The starting design was a 90-residue helical minibinder for which no reliable placement could be predicted on its target, an Apple domain-containing protein from Peronosporaceae. All structures described here, and every gain, loss or absence of change in binding, were computed rather than measured.

The target sequence was: MRTLSVAAATIALLSGLSDAACPNASHGKCGDASAPECCQDGNYCMPWASGYYQCLPLPSQCARQFTGYDFYGGDIKTITGLQPGDCCATCLATSGCLAYTFLNEYQGTTACFLKAGMGQPRKVAGAISAVVDGYTSDQDHTPKRRLQGDEPRFEIPELS

The starting binder sequence was: QEGEAPYQDPEFQREMKKLFRRLLRKVRRAKSRKERRRRREHLRNQVKQFMEAYREMAAGSDPEEVDKEILKFLKEALPDPEELKEVLSQ

Computed backbone of the complex, before any changes:
């Protein structure tokens, strides 16, 4: 009765499940559109192109960044031609803006979609969204559409 | 002759070159002056973001040598002297 291999397999499974640390250093690669990865503290994973996401220093006052997500709804206005870090400053300067979604390639330009809140977060490859620092769900009056059918459920811990 | 590891990463350089060449092709294929101007602005913004990231990655190096390396890369990535001049004029 030689079942020592069962214990080894269990250990390997636990190792695969416990990759909680974010190893990607500032300016290092953080995956791609099919498999975004996280960055070491002080950085966020910015989608340059579908094949290369890069850890960049966080913009001031928008520390909570959500790579691979669109904050659907609550649109205030769209600003094109901005760099991703400029979305944060532009949102802070716009009345009622609590969040934004950035696309590095949208109809031949960059786009910052300024939002009144998180709306209904949805996975969208190549998108990145953020909230302004100090955001709380009590401030967010954007409609929360209930999920229907096969749409993935999404909960962001700061909202619960 | 050790450079900054992240900016010397062949994958980073290859993917940035692919991005810039794709954006340049979109500029060349624009069907109106308004659309071409918009696409050129996007290319310019991407190049600015790249230069800022590159300078941060190479912050421990001589700034003049870093700028020479950036320009060498951009000449290879954007093999169109007039567009390169236009992108860098701002």

Each trial introduced one or more replacements into the best design so far, termed the reference, and was judged against it. Replacements were always made in the binder.

In the first trial, predicted affinity after p.Asp9Thr stood below that of the reference. The replacement removed a negative charge from a binder loop, but neither version had a dependable position on the target, so no contact could explain the loss.

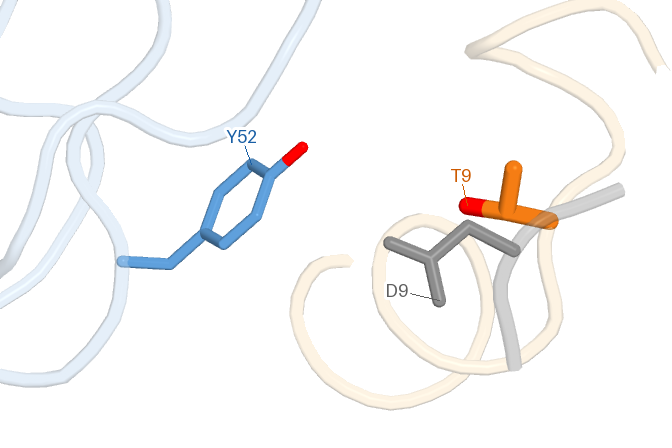
The p.Asp9Thr replacement near target Tyr52, with the old side chain in gray, the new one in orange and the target residue in blue. Each close-up shows one of several predicted models, with close polar atoms joined by dashes; the text follows the consensus of the predictions, so the two can differ.

According to the prediction, p.Phe12Val likely diminished binding. An aromatic ring in helix 1 gave way to a smaller, branched side chain that is generally less suited to helices. With the binding mode still unresolved, the cause remained open.

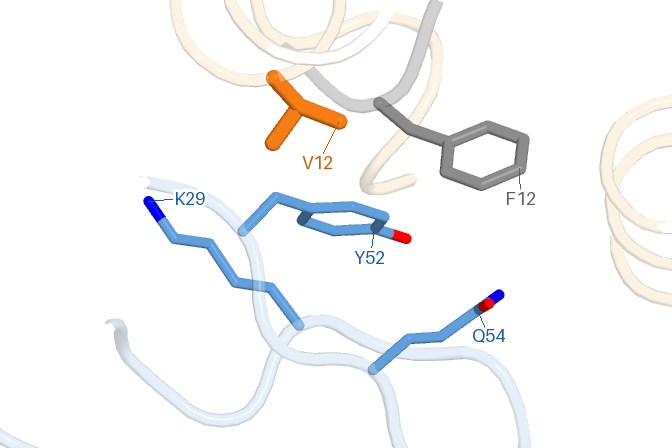
The p.Phe12Val replacement with target Lys29, Tyr52 and Gln54.

Computed binding strength for the variant combining p.Glu11Asp and p.Glu35Gln seemed level with the reference. Shortening an acidic side chain in helix 1 while neutralizing another in helix 2 left the binder without a clear placement, and the pair was not retained.

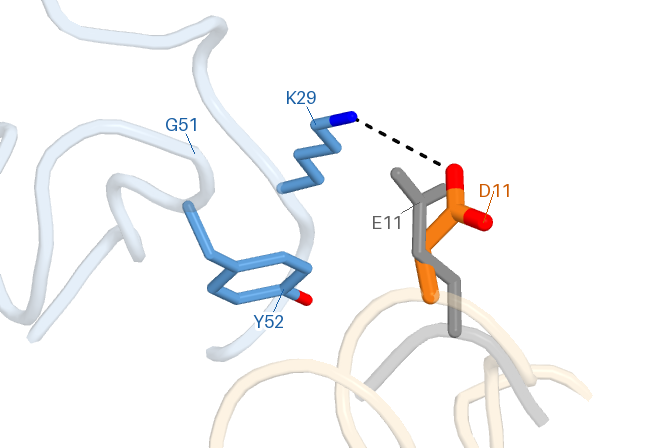
The p.Glu11Asp replacement with target Lys29, Gly51 and Tyr52.

Once p.Glu15Asp was introduced, the design became a weaker binder in the prediction. Aspartate kept the charge at this helix 1 position, with less reach and a lower helical propensity. Either might have mattered, but there were no trustworthy contacts to consult.

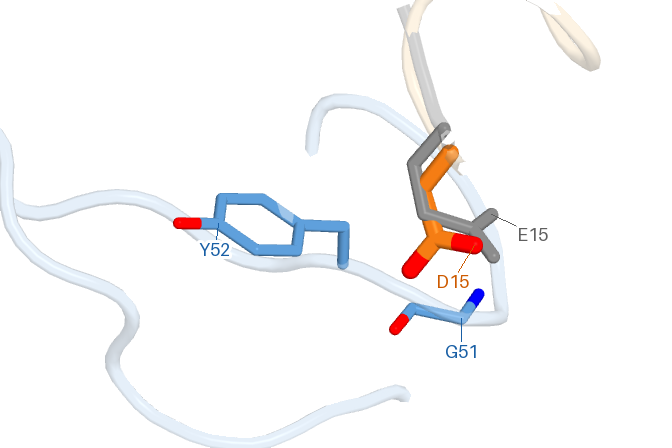
The p.Glu15Asp replacement with target Gly51 and Tyr52.

With p.Arg38Lys, modelled binding stayed about where it was. Exchanging one basic side chain for another in helix 2 did not settle the binder on the target, and the starting design remained the reference.

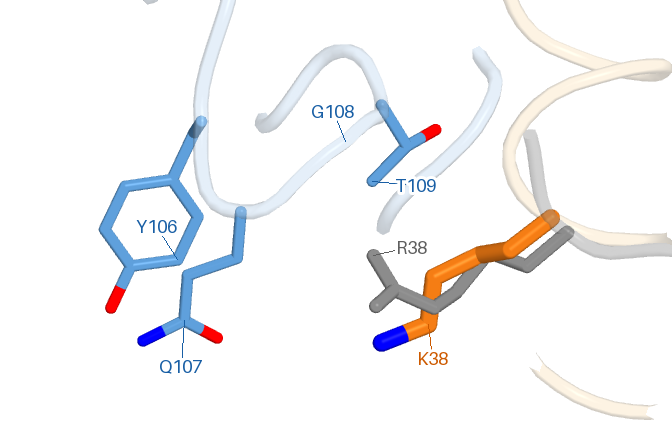
The p.Arg38Lys replacement with target Tyr106, Gln107, Gly108 and Thr109.

Predicted affinity after p.Gln49Phe stood far above that of the reference. With glutamine at this helix 2 position the binder had lacked a defined seat, whereas the phenylalanine lay against target Met46, Trp48 and Leu56 in the strands, Gln83 in a loop and Pro84 in a helix. These residues formed a largely nonpolar patch, which an aromatic ring could plausibly cover much better than a polar amide. The variant became the reference.

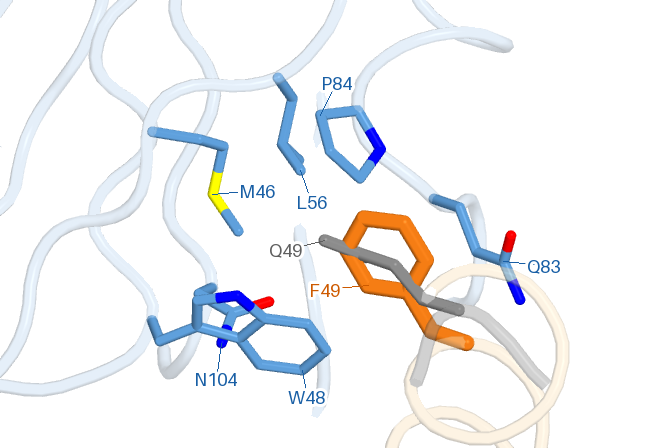
The p.Gln49Phe replacement with target Met46, Trp48, Leu56, Gln83, Pro84 and Asn104.

The calculation indicated that p.Phe49Gly likely diminished binding by a large margin. Glycine removed the ring that had rested on the patch around target Trp48 and Leu56, and the binder could no longer be placed with confidence. This suggested that Phe49 acted as an anchor, although glycine may also have loosened the helix.

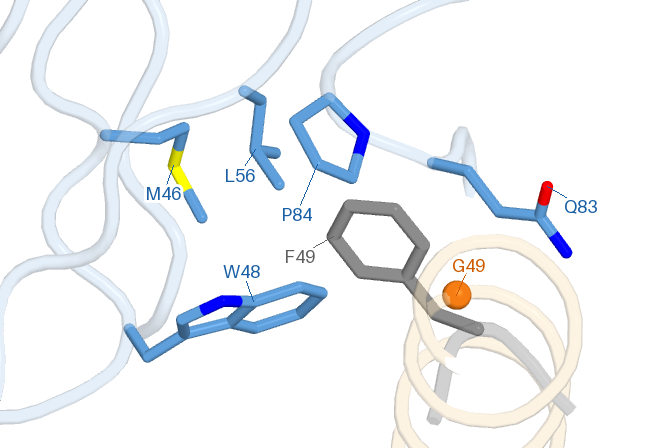
The p.Phe49Gly replacement with target Met46, Trp48, Leu56, Gln83 and Pro84.

Modelled binding strength for the variant carrying p.Leu19Phe and p.Phe49Thr seemed far lower than for the reference. Binder Leu19 in helix 1 had rested against target Trp48, which Phe49 also contacted, and after the double replacement no dependable arrangement remained. The two effects were not separated. However, glutamine, glycine and threonine at position 49 had each accompanied an unresolved complex, pointing to a need for a large hydrophobic side chain there that a ring at position 19 did not meet.

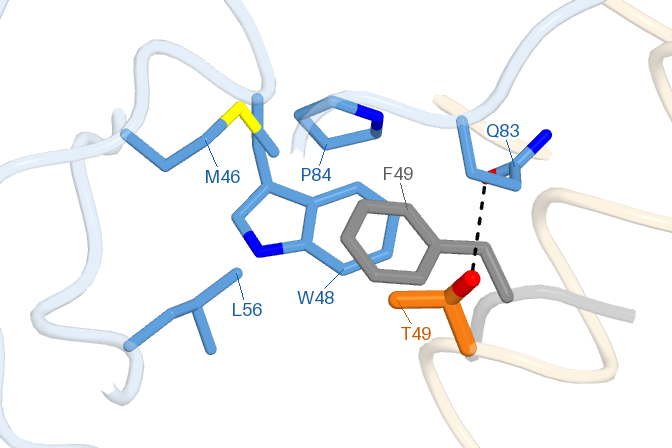
The p.Phe49Thr replacement with target Met46, Trp48, Leu56, Gln83 and Pro84.

Once p.Arg39Leu was introduced, the design was predicted to bind neither more tightly nor more weakly. The arginine in helix 2 had only grazed target Gly108, while leucine settled against it. A loop glycine offers little nonpolar surface to bury, which may explain why closer contact brought no benefit. Arg39 was kept.

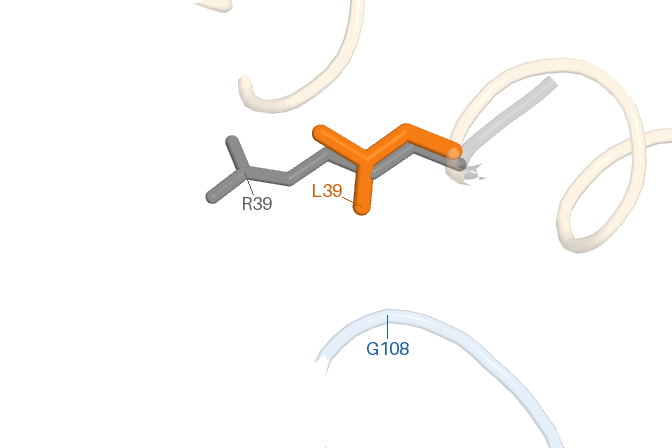
The p.Arg39Leu replacement with target Gly108.

With p.Ala5Gly and p.Lys26Arg together, computed binding went down. Position 5, in a binder loop, made no persistent contact with the target in either form. In helix 1, Lys26 had only brushed target Glu105, and arginine formed a salt bridge with it. Meanwhile, binder His42 lost its packing against Glu105 and its hydrogen bond to the backbone of target Asn104. That rearrangement or the added flexibility of glycine might have contributed, but the loss could not be assigned to either replacement, and both were discarded.

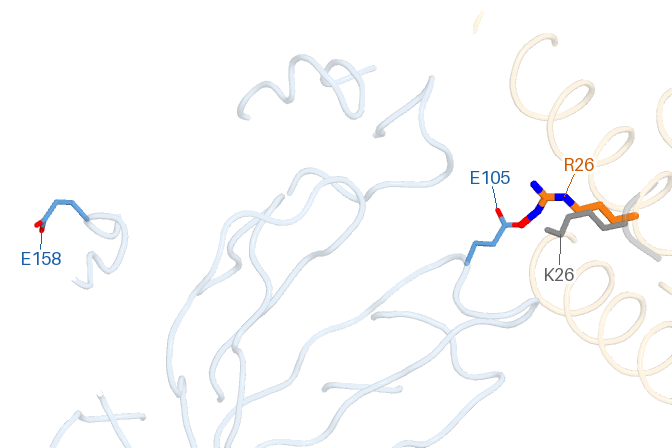
The p.Lys26Arg replacement with target Glu105 and Glu158.

Expected affinity after p.Glu52Ala stood level with that of the reference. The glutamate in helix 2 had made marginal contact with target Gln83, and alanine made no lasting contact at all. The acidic group therefore appeared to contribute little, and the reference was unchanged.

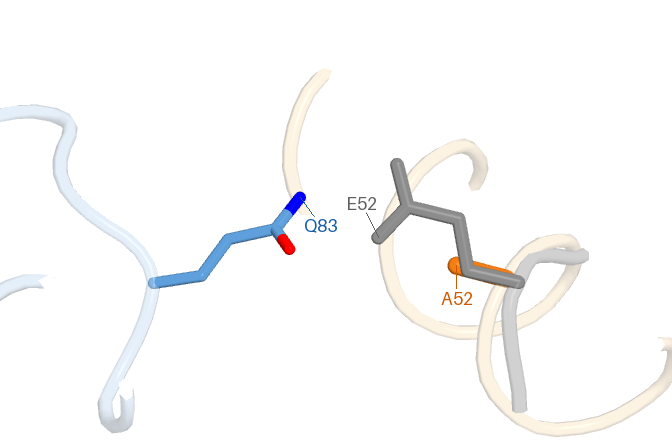
The p.Glu52Ala replacement with target Gln83.

According to the prediction, the combination of p.Gln46Lys and p.Ala53Val likely enhanced binding. Both positions lay in helix 2, about one turn to either side of Phe49. Gln46 had formed a hydrogen bond to target Asn104; lysine preserved that link while also lying against target Gln83 and hydrogen bonding to it. Ala53 had not engaged the target consistently, whereas valine reached target Trp48 and Leu56, plausibly extending the nonpolar contact around the anchor.

Elsewhere, binder Glu56 gained a hydrogen bond to target His27. Binder His42 again lost its contacts with target Asn104 and Glu105, so that loss did not by itself dictate a poorer outcome. Neither replacement was tested alone, and both were carried forward in the new reference.

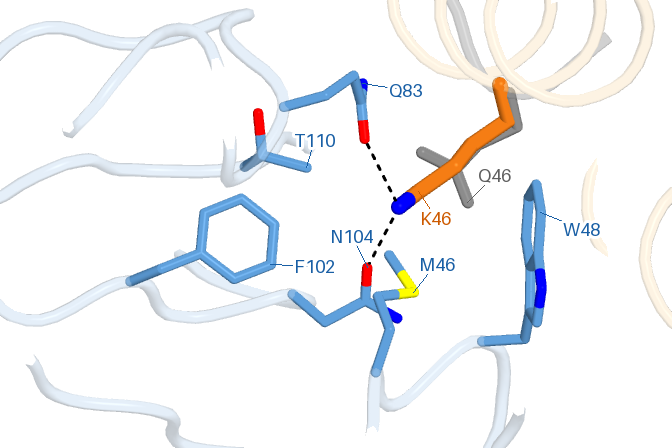
The p.Gln46Lys replacement with target Met46, Trp48, Gln83, Phe102, Asn104 and Thr110.

Predicted binding strength for the p.His42Ser variant seemed level with the reference. The histidine in helix 2 had leaned on target Gly108 and Thr109, while serine kept the Thr109 contact and formed a hydrogen bond to the backbone of target Thr110. Binder Arg39 also came to rest on target Gly108, and binder Glu56 lost its packing against target Pro57. These gains and losses apparently balanced, and His42 was retained.

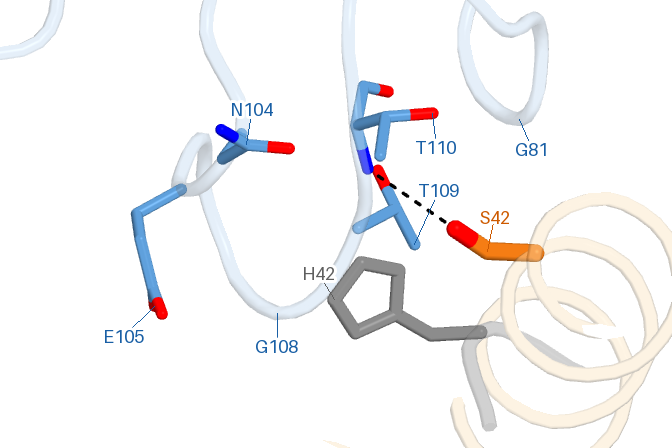
The p.His42Ser replacement with target Gly81, Asn104, Glu105, Gly108, Thr109 and Thr110.

Once p.Arg39Glu was introduced, modelled binding became neither tighter nor weaker. Both side chains merely skimmed target Gly108. Since basic, nonpolar and acidic residues had all been tolerated, position 39 appeared peripheral to the interface, and the replacement was not adopted.

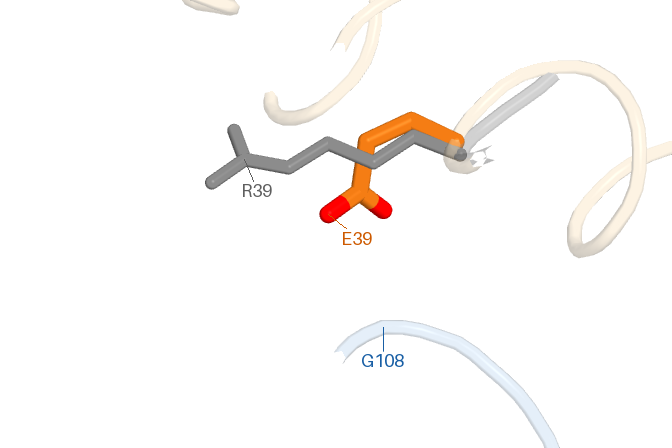
The p.Arg39Glu replacement with target Gly108.

With p.Lys85Glu, predicted binding stayed essentially unchanged. Neither residue at this helix 4 position maintained contact with the target, so the reversed charge presumably had no partner there to gain or lose. The reference was kept.

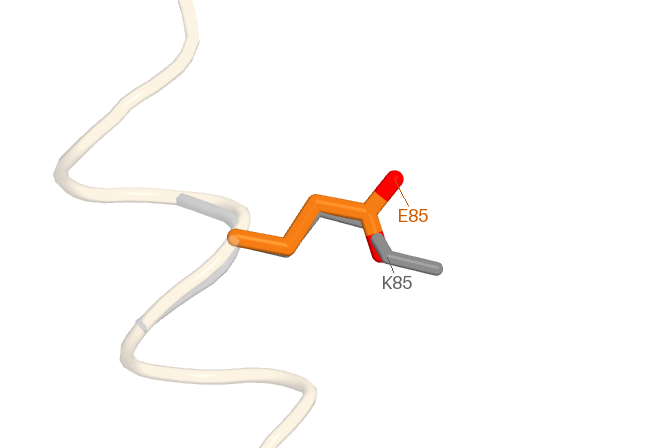
The p.Lys85Glu replacement, with no target residue near enough to be drawn.

Computed affinity after p.Lys26Arg and p.Lys34Glu stood level with that of the reference. In this background, binder Lys26 already formed a salt bridge with target Glu105, and arginine simply preserved it. Position 34 in helix 2 had no sustained target contact with either charge. Arginine at position 26 had thus appeared in two different pairs without a predicted gain, though never alone, and neither replacement was retained.

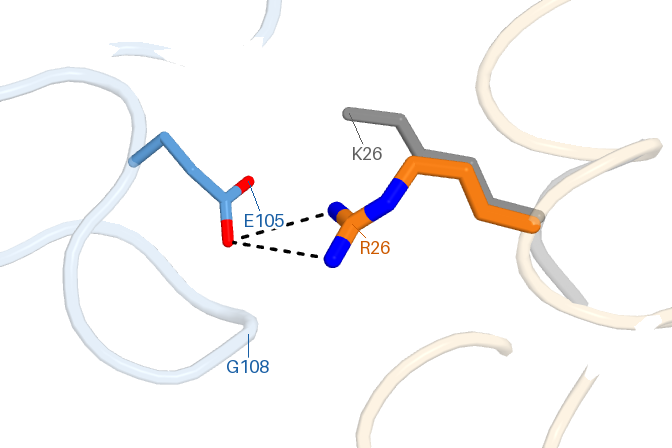
The p.Lys26Arg replacement with target Glu105 and Gly108.

The best design overall carried p.Gln46Lys, p.Gln49Phe and p.Ala53Val. It was predicted to bind far better than the starting design, and its interface was modelled with confidence.

Its sequence was: QEGEAPYQDPEFQREMKKLFRRLLRKVRRAKSRKERRRRREHLRNKVKFFMEVYREMAAGSDPEEVDKEILKFLKEALPDPEELKEVLSQ

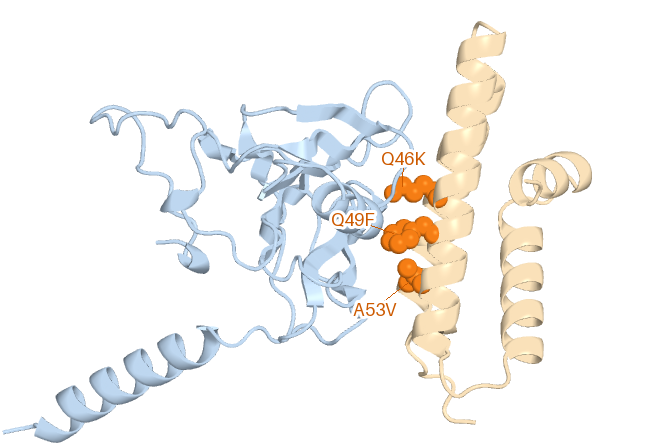
The final complex, with the target in pale blue, the binder in pale orange and the side chains introduced by p.Gln46Lys, p.Gln49Phe and p.Ala53Val as orange spheres.

Above all, the predictions favored a large hydrophobic side chain at binder position 49, seated on target Met46, Trp48, Leu56, Gln83 and Pro84. Phenylalanine was the only such residue tried. On the same face of helix 2 they favored, as a pair, a long hydrogen bond donor at position 46 (lysine, reaching target Gln83 and Asn104) and a nonpolar residue larger than alanine at position 53 (valine, on target Trp48 and Leu56).

Helix 1 supplied further packing in the final model, with binder Glu11, Phe12, Glu15 and Met16 gathered around target Tyr52, and Met16 also meeting target Trp48. In hindsight, this offered a possible reason for the losses seen with smaller side chains at positions 12 and 15, although those trials preceded any defined placement. Complementary charges paired binder Glu11 with target Lys29, and binder Arg22 and Lys26 with target Glu105. From helix 2, Arg38 and Asn45 formed hydrogen bonds to the target backbone at Gln107 and Gly81, respectively, while Glu56 and Met57 contacted target His27. The individual value of these contacts was not established.

The predictions argued against small or polar residues at position 49 and, in the starting background, against p.Asp9Thr or the shorter side chains tried at positions 12 and 15. They also disfavored the pairing of p.Ala5Gly with p.Lys26Arg, despite its added salt bridge, and were indifferent to the replacements tried at positions 39, 42, 52 and 85. What they favored was an aromatic anchor on the target's nonpolar patch, flanked by hydrophobic packing on one side and hydrogen bonding on the other.